# Editing an antibody Fv against plastocyanin

Target, plastocyanin: MKATLRAPASRAGAVRPVASLKAAVSRVASVAGVSVASLAVTLAAHADVTVKLGADSGALAFVPETVTIKSGETVNFVNNAGFPHNVVFDEDAVPEGVNADAISRGDLLNAPGETYSVKLSAPGEYGYYCEPHQGAGMVGKIVVQ

Starting heavy (HC) and light (LC) chains, each numbered sequentially: VH: EVQLQQSGAELVKPGASVKLSCTASGFRRTRRWMHWVKQRPEQGLEWIGRIYPRSGDTKYDPKFQGKATITADTSSNTAYLQLSSLTSEDTAVYYCAREYKKMYWGQGTTLTVSS VL: DIVLTQSQKFMSTSVGDRVSVTCKASQNIFKAIAWYQQKPGQSPKALIYSHWLPHSGVPDRFTGSGSGTDFTLTISNVQSEDLAEYFCQQIFSEPRTFGGGTKLEIK

In silico complex, binder last:
């Protein structure tokens, strides 16, 4: 029954493969005939991974800096240290055919606990950074298998 | 070639206002953070503030609150610094700077406030 | 506001020497520091950004070190073209304050 925030991150390479979503109902009746069991199976097939924006110490970092997910899984970026952050994917550091802009959250995350979620399907490495803190070394990587 | 091209030197009278511009070109991504920095020979470099052109979101050093207003026009990839109620303390070189994988600086605009 | 102190306003050195420019922050800024070079009559140029990595086109003789509150820009094998003023900047929080600068003269 965990209703995870949905990522509007289905873009780019995902259009050939897949693109975005989540799940969580429970009251979660079928959409167009989908049963609660079907939704539960969908949730079980997609494991969420959480990345903190800002370390508990106050360091300007994504924690953990590198995460590995399976194709079609979701990464949840959660605003942790109280500084404004965003999540911008590097156009030179994403798999071929992936639209970095389409999977990025350019707008600032200003509130504690505010979340950006992205579903990634194209296999490969995805480099990203916090735009206001790129100069401080606030960078991260997602490996999609 | 990436470039930040700033508007030309200004000679203005005390009490007036001035609006300086900084146009970015050659960047693969537009709508990136733009900073403004003041430099006086004996005062060094002072960060004035920045704007995120996509949202118009701004932040200022408190000592420039009320003095400086930063705006942007995303269609022309241009940021502006408006300075109001000018005094001799505002005589300086003003730089724009853009953070895009590294920090790029404009050539600077000299502002002279003289009666 | 975070205050950055560059205690040496002026330094004089010779070609081939090794020189260290220091910068001290008034609070822990972890590794969130940048270094800039400003040659006479020019705008600043980024030397060290994103921790210790020199920017593309910066000679290997420029290196940065430190964390927390104490930071150093080291110039090994100083060249005559290194005549400039050197500034540190903290990029940990806004306002992104600068150090007061260190002017390097080459004999």
């Amino acid at each position: 029954m965990k209703a995870t925030l949905r990522a509007p991150a289905s873009r780019a390479g995902a259009v050939r493969p897949v693109a975005s979503l989540k799940a969580a109902v429970s009251r979660v009746a079928s959409v167009a005939g989908v049963s609660v069991a079907s939704l539960a199976v969908t949730l079980a097939a997609h494991a969420d991974v959480t990345v903190k924006l800002g370390a508990d110490s106050g360091a300007l970092a994504f924690v953990p800096e590198t995460v590995t997910i399976k194709s079609g899984e979701t990464v949840n970026f959660v605003n942790n240290a109280g500084f404004p952050h965003n999540v911008v994917f590097d156009e030179d550091a994403v798999p071929e055919g992936v639209n970095a802009d389409a999977i990025s959250r350019g707008d600032l995350l200003n509130a504690p606990g505010e979340t950006y979620s992205v579903k990634l399907s194209a296999p490969g490495e995805y480099g990203y950074y916090c735009e206001p803190h790129q100069g401080a070394g606030m960078v991260g990587k997602i490996v999609v298998q | 070639e990436v470039q930040l091209q700033q508007s030309g030197a200004e000679l203005v009278k005390p009490g007036a206002s001035v609006k300086l511009s900084c146009t970015a070109s050659g960047f693969r991504r537009t709508r990136r953070w733009m900073h403004w920095v003041k430099q006086r020979p004996e005062q060094g470099l002072e960060w004035i503030g920045r704007i995120y052109p996509r949202s118009g979101d701004t932040k200022y050093d408190p000592k420039f609150q009320g003095k400086a207003t930063i705006t942007a026009d995303t269609s022309s990839n241009t940021a502006y610094l408006q300075l109001s109620s000018l005094t001799s303390e505002d005589t300086a070189v003003y730089y724009c700077a853009r953070e895009y994988k590294k920090m790029y600086w404009g050539q600077g605009t000299t502002l002279t406030v003289s009666s | 506001d975070i205050v950055l102190t560059q205690s040496q306003k002026f330094m004089s050195t010779s070609v081939g020497d090794r020189v260290s420019v220091t910068c001290k922050a008034s609070q822990n800024i972890f590794k969130a520091i940048a270094w800039y070079q400003q040659k006479p009559g020019q705008s600043p140029k980024a030397l060290i950004y994103s921790h210790w990595l020199p920017h593309s086109g910066v000679p290997d003789r420029f290196t940065g070190s430190g964390s927390g509150t104490d930071f150093t820009l080291t110039i090994s094998n100083v060249q005559s073209e290194d005549l400039a003023e050197y500034f540190c900047q903290q990029i940990f929080s806004e306002p992104r304050t600068f150090g007061g600068g260190t002017k390097l003269e080459i004999k």

All structures and outcomes here come from computed predictions, not from measurements of binding.

## 1. HC Asp57 to Asn

Changing HC Asp57 to Asn leaves the modelled interaction about the same, so the starting design remains the reference. Either side chain only grazes target Leu108, suggesting that charge matters little at this edge of CDR-H2.

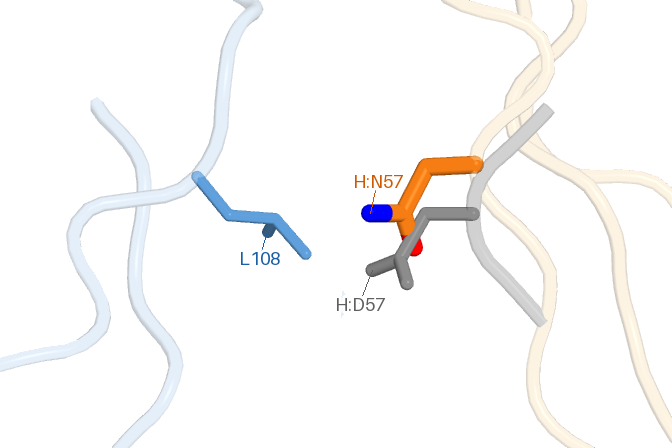
HC Asp57 to Asn beside target Leu108, with the old side chain gray, the new one orange and the target blue. In every panel, a dashed line is a polar contact in that particular model; the text goes by what most predictions agree on, which may be fewer bonds.

## 2. LC Ile91 to Leu and Phe92 to Ser

With LC Ile91 to Leu and Phe92 to Ser in CDR-L3, the modelled interaction gets weaker, and the pair is dropped. Leucine still rests against target Gly135 and Ala136, but serine only brushes target Leu60, which the phenyl ring covered. Lost hydrophobic contact is a plausible cause, though neither edit is tested alone.

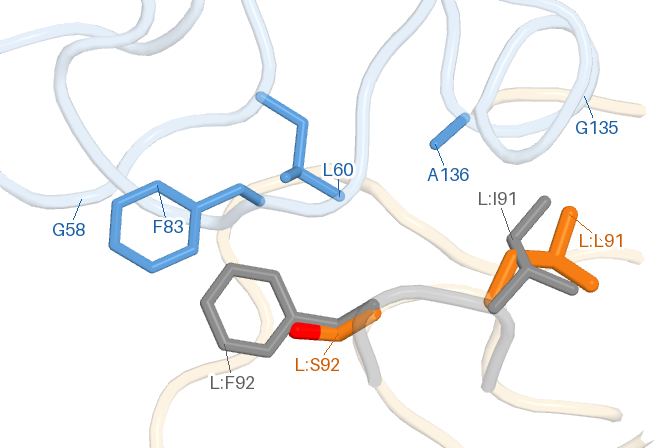
LC Ile91 to Leu and Phe92 to Ser near target Leu60, Gly135 and Ala136.

## 3. HC Arg28 to Val and Arg29 to Phe

HC Arg28 to Val and Arg29 to Phe together weaken the modelled interaction and are discarded. These CDR-H1 arginines formed salt bridges, Arg28 with target Asp92 and Arg29 with target Glu91 and Asp101. Their nonpolar replacements make little contact, and HC Arg32 also lets go of target Tyr129 and Glu131. Hydrophobic side chains seem poorly matched to this acidic patch.

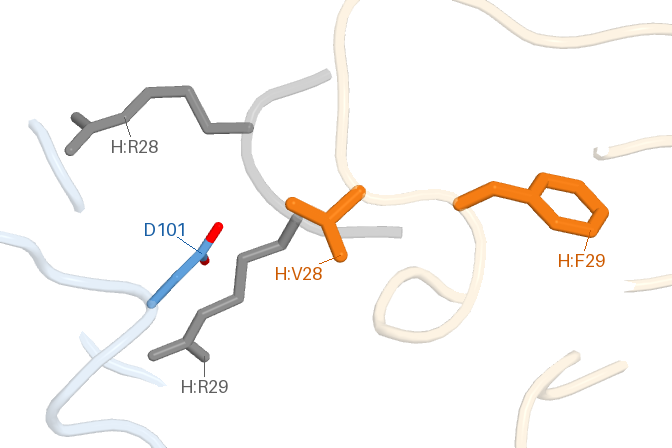
HC Arg28 to Val and Arg29 to Phe near target Asp101, with the old binder laid onto the new pose.

## 4. HC Lys101 to His

After HC Lys101 to His, the modelled interaction is essentially unchanged, and lysine stays. This CDR-H3 position gives up salt bridges to target Asp90 and Asp92, but the histidine ring lies against target Tyr129 and adds hydrogen bonding to Gln134. The new contacts may offset the old.

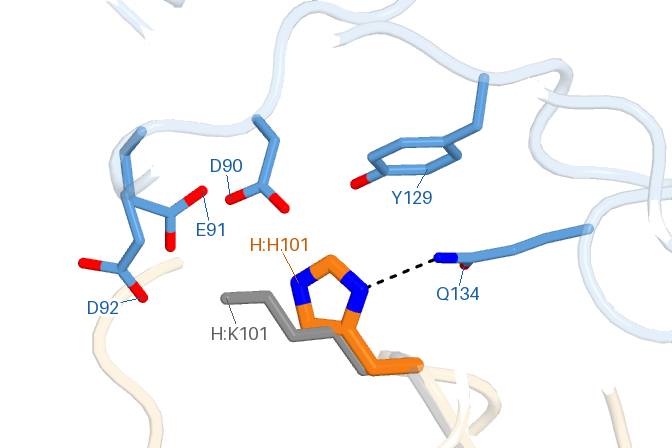
HC Lys101 to His among target Asp90, Asp92, Tyr129 and Gln134.

## 5. HC Arg29 to Asn

HC Arg29 to Asn makes little difference to the modelled interaction and is not kept. Arginine's salt bridges and its hydrogen bond to the target Phe89 backbone disappear, while LC Ser50 and Phe92 gain hydrogen bonds to target Gly135 and His133, respectively. Positive charge here appears dispensable with this small polar substitute.

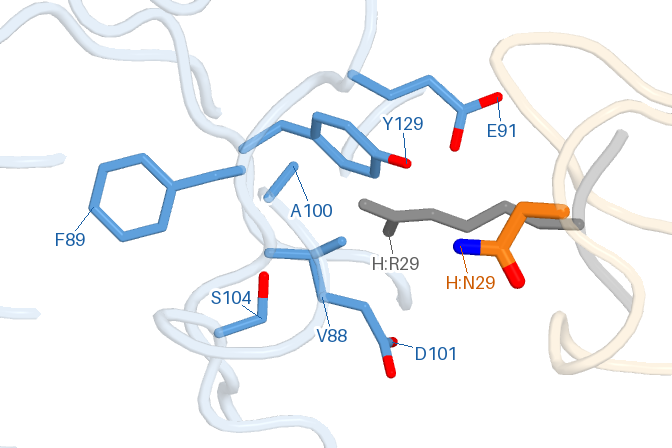
HC Arg29 to Asn near target Phe89, Glu91 and Asp101.

## 6. LC Arg96 to Asn

The modelled interaction holds level with LC Arg96 to Asn, so the reference stands. The shorter CDR-L3 side chain loses the hydrogen bond to the target Pro132 backbone. That bond may contribute little, or gains elsewhere, such as HC Tyr100 settling against target Glu91, may compensate.

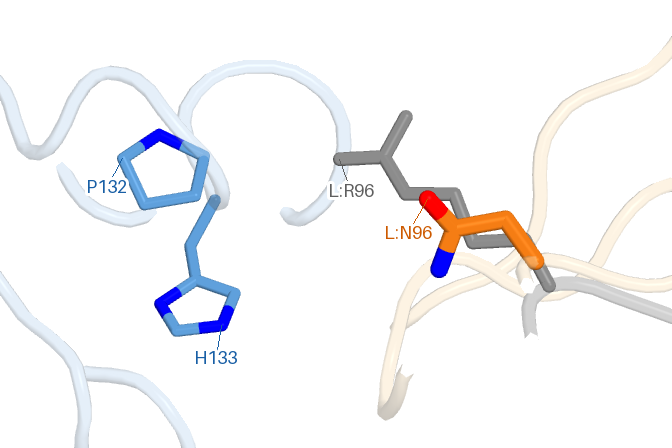
LC Arg96 to Asn by target Pro132 and His133.

## 7. LC Trp52 to Ser

With LC Trp52 to Ser, the modelled interaction gets stronger, and this variant becomes the reference. Neither residue at this CDR-L2 position touches the target consistently, so the effect looks indirect. HC Glu99 now meets target Gln134, LC Tyr49 reaches target Gly137, and LC Ser50 hydrogen-bonds to the target Ala136 backbone. Removing the bulky indole may let these neighbours sit closer.

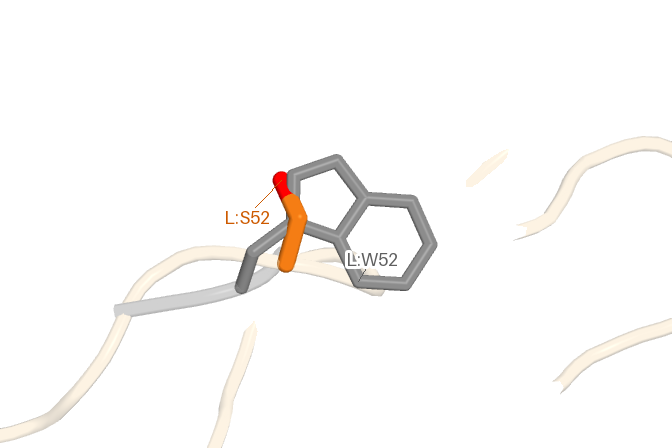
LC Trp52 to Ser, with no target residue close enough to be drawn.

## 8. LC Ile91 to Glu

LC Ile91 to Glu makes the modelled interaction much weaker and is rejected. Glutamate keeps contact with target Gly135 but trades nonpolar contact with Ala136 for a hydrogen bond to its backbone. HC Glu99 also loses its fit against target Gln134. A carboxylate probably pays heavily for shedding water here, with no positive partner to balance it.

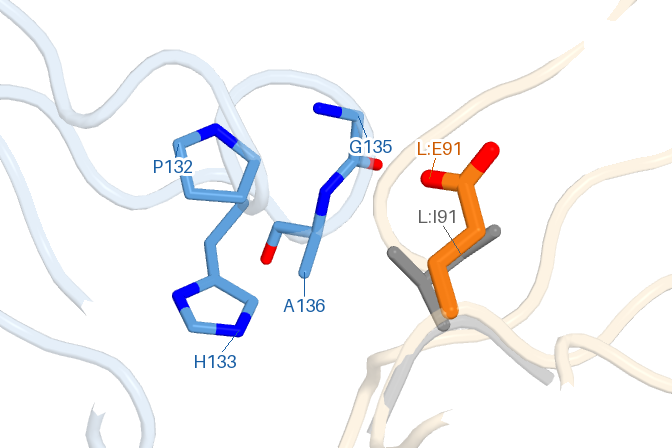
LC Ile91 to Glu against target Gly135 and Ala136.

## 9. HC Arg29 to Lys and LC Ile33 to Lys

Combining HC Arg29 to Lys with LC Ile33 to Lys leaves the modelled interaction much as it was, and neither is retained. HC Lys29 preserves the salt bridge to target Asp101, though not the bonds to Glu91 and Phe89. In CDR-L1, position 33 only skims target Gly135 before and after, which may explain its tolerance.

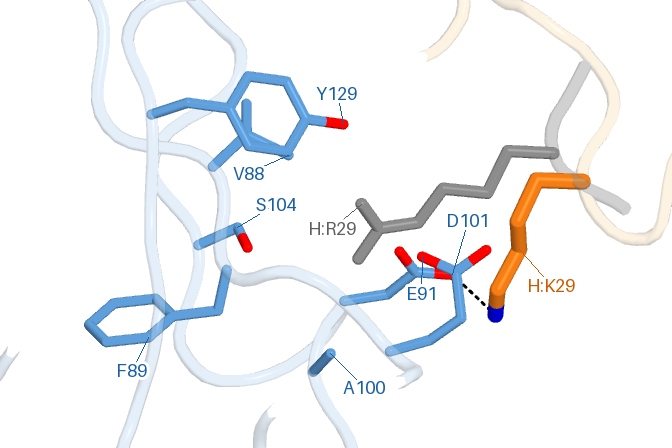
HC Arg29 to Lys near target Phe89, Glu91 and Asp101.

## 10. HC Arg28 to Lys and Glu99 to Gln

No clear shift in the modelled interaction follows HC Arg28 to Lys and Glu99 to Gln, so the reference is unchanged. Lysine still pairs with target Asp92 but loses the salt bridge that arginine makes to target Glu91 in the reference. In CDR-H3, glutamine loosens contact with target Gln134 and Gly135. These conservative edits apparently preserve enough of the interface.

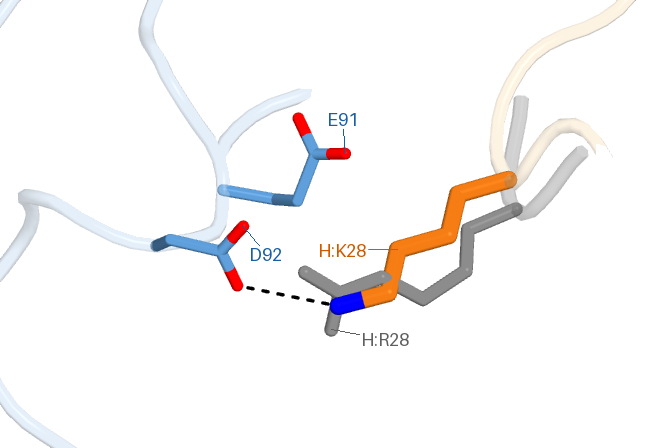
HC Arg28 to Lys beside target Glu91 and Asp92.

## 11. HC Trp33 to Phe and LC Ser50 to Ala

HC Trp33 to Phe with LC Ser50 to Ala strengthens the modelled interaction, and both enter the reference. The smaller CDR-H1 ring still covers target Leu108, Glu131 and Pro132. Alanine loses the hydrogen bond to target Ala136 but keeps the backbone pairing with Gly135, and HC Arg29 gains a hydrogen bond to target Tyr129. This variant alone cannot show which edit helps.

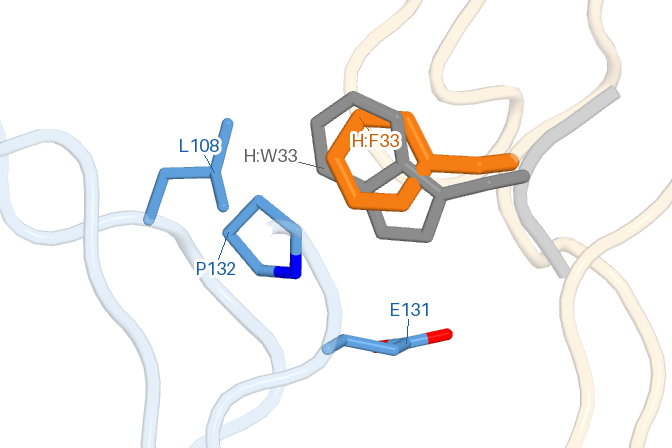
HC Trp33 to Phe against target Leu108, Glu131 and Pro132.

## 12. LC Phe30 to Leu

The modelled interaction gets far weaker with LC Phe30 to Leu, so phenylalanine stays. Its CDR-L1 ring spans target Ser57, Gly58 and Ala59, whereas leucine reaches only Ala59. Small residues leave a loop's backbone exposed, and a flat ring probably covers that surface better than a branched chain.

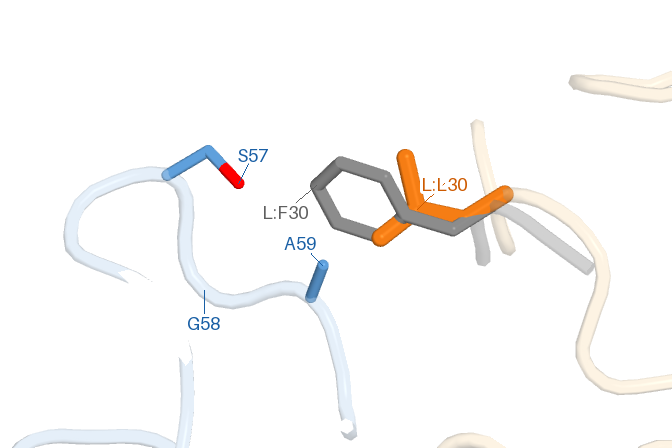
LC Phe30 to Leu over target Ser57, Gly58 and Ala59.

## 13. HC Arg29 to Met

Changing HC Arg29 to Met yields a weaker modelled interaction, and the edit is set aside. Methionine finds no lasting contact, and HC Arg28 also loses target Glu91 and Asp92. Since asparagine and lysine were tolerated, polarity may matter more than charge here, perhaps by keeping the loop against the acidic patch.

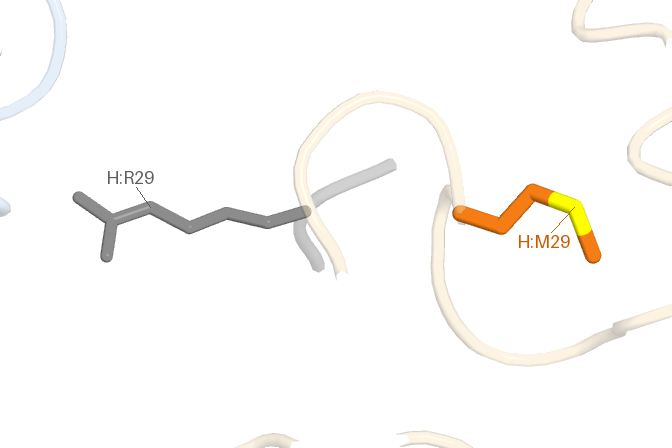
HC Arg29 to Met, with the old binder laid onto the new pose and no target residue close enough to be drawn.

## 14. HC Arg29 to Met and Glu99 to Tyr

Pairing HC Arg29 to Met with Glu99 to Tyr weakens the modelled interaction sharply, and neither is kept. Methionine again makes no stable contact and HC Arg28 again disengages, although HC Arg31 picks up target Asp101. Tyrosine lies against target Gln134 and Gly135 but loses the backbone hydrogen bond to Gln134. The drop exceeds that with methionine alone, suggesting an added cost, possibly from the ring's bulk.

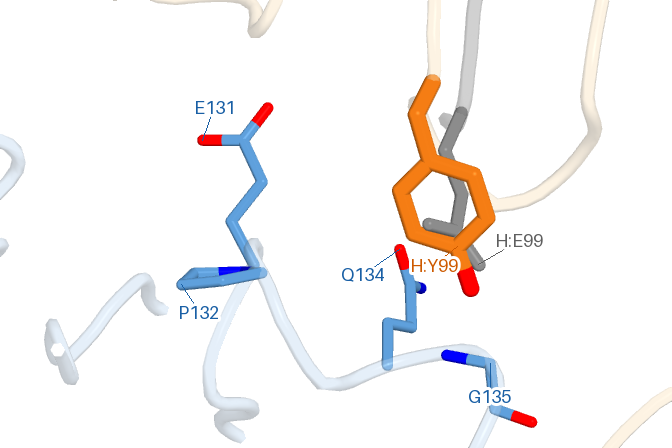
HC Glu99 to Tyr near target Gln134 and Gly135.

## 15. LC Ala50 to Ser

Returning LC Ala50 to Ser has no clear effect on the modelled interaction, and alanine remains. The hydrogen bond to the target Ala136 backbone comes back without evident benefit. This points to HC Phe33 as the source of the gain in variant 11, although its similar contacts do not explain why.

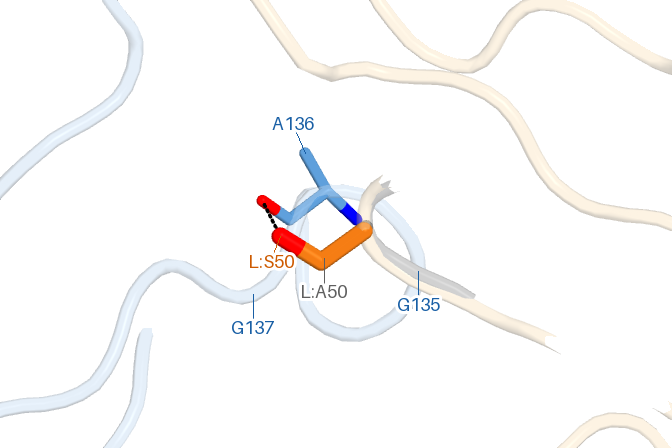
LC Ala50 to Ser beside target Gly135, Ala136 and Gly137.

## 16. HC Lys101 to Arg and LC Tyr49 to Phe

With HC Lys101 to Arg and LC Tyr49 to Phe, the modelled interaction stays about the same, and the reference is retained. Arginine extends the salt bridging from target Asp90 and Asp92 to Glu91. In the LC framework, phenylalanine keeps target Gly135 but loses Gly137. The effects may cancel, or each may be small.

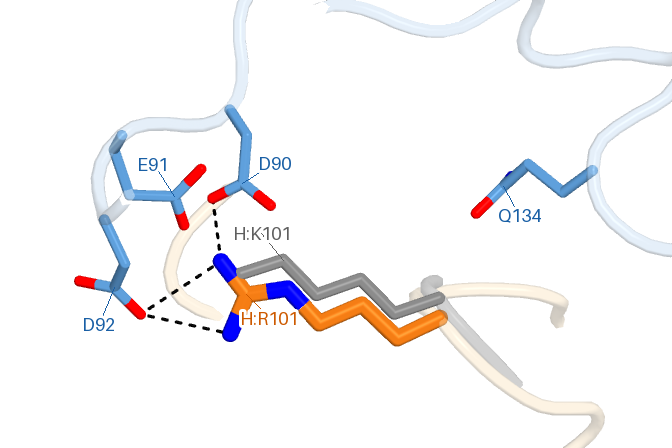
HC Lys101 to Arg among target Asp90, Glu91, Asp92 and Gln134.

## What plastocyanin wants from a binder

The best design is variant 11, carrying HC Trp33 to Phe, LC Ser50 to Ala and LC Trp52 to Ser. Its modelled interaction is much stronger than the starting design's, and its interface is confidently predicted.

Final sequences: VH: EVQLQQSGAELVKPGASVKLSCTASGFRRTRRFMHWVKQRPEQGLEWIGRIYPRSGDTKYDPKFQGKATITADTSSNTAYLQLSSLTSEDTAVYYCAREYKKMYWGQGTTLTVSS VL: DIVLTQSQKFMSTSVGDRVSVTCKASQNIFKAIAWYQQKPGQSPKALIYAHSLPHSGVPDRFTGSGSGTDFTLTISNVQSEDLAEYFCQQIFSEPRTFGGGTKLEIK

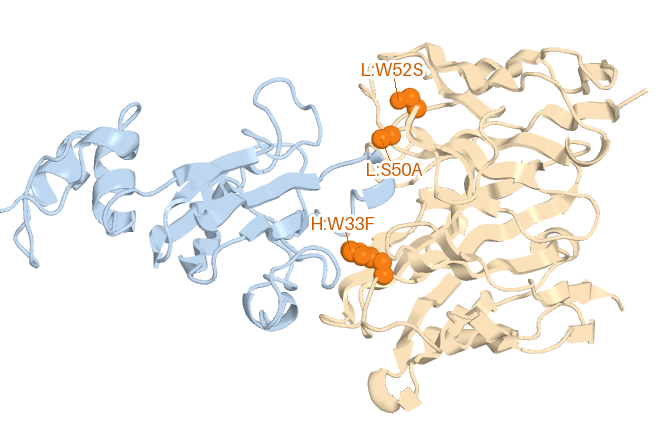
The final complex, with the target pale blue, the binder pale orange and the side chains that differ from the start as orange spheres.

At the target's acidic patch of Asp90, Glu91, Asp92 and Asp101, the predictions favor basic or polar residues at HC 28, 29 and 101. Individual salt bridges appear negotiable. HC Arg32, Tyr52 and Arg54 also engage target Glu131, Gly106 and Asp107, respectively, but are never edited.

Elsewhere, the predictions favor well-fitted nonpolar side chains: an aromatic ring at LC 30 over target Ser57 to Ala59, phenylalanine rather than tryptophan at HC 33 over target Leu108 and Pro132, and isoleucine at LC 91 against target Gly135 and Ala136. Phenylalanine at LC 92 probably helps by covering target Leu60. Alanine or serine suits LC 50, and serine is preferred to tryptophan at LC 52.

The predictions argue against hydrophobic residues at HC 29, leucine at LC 30, negative charge at LC 91 and, less certainly, a bulky ring at HC 99.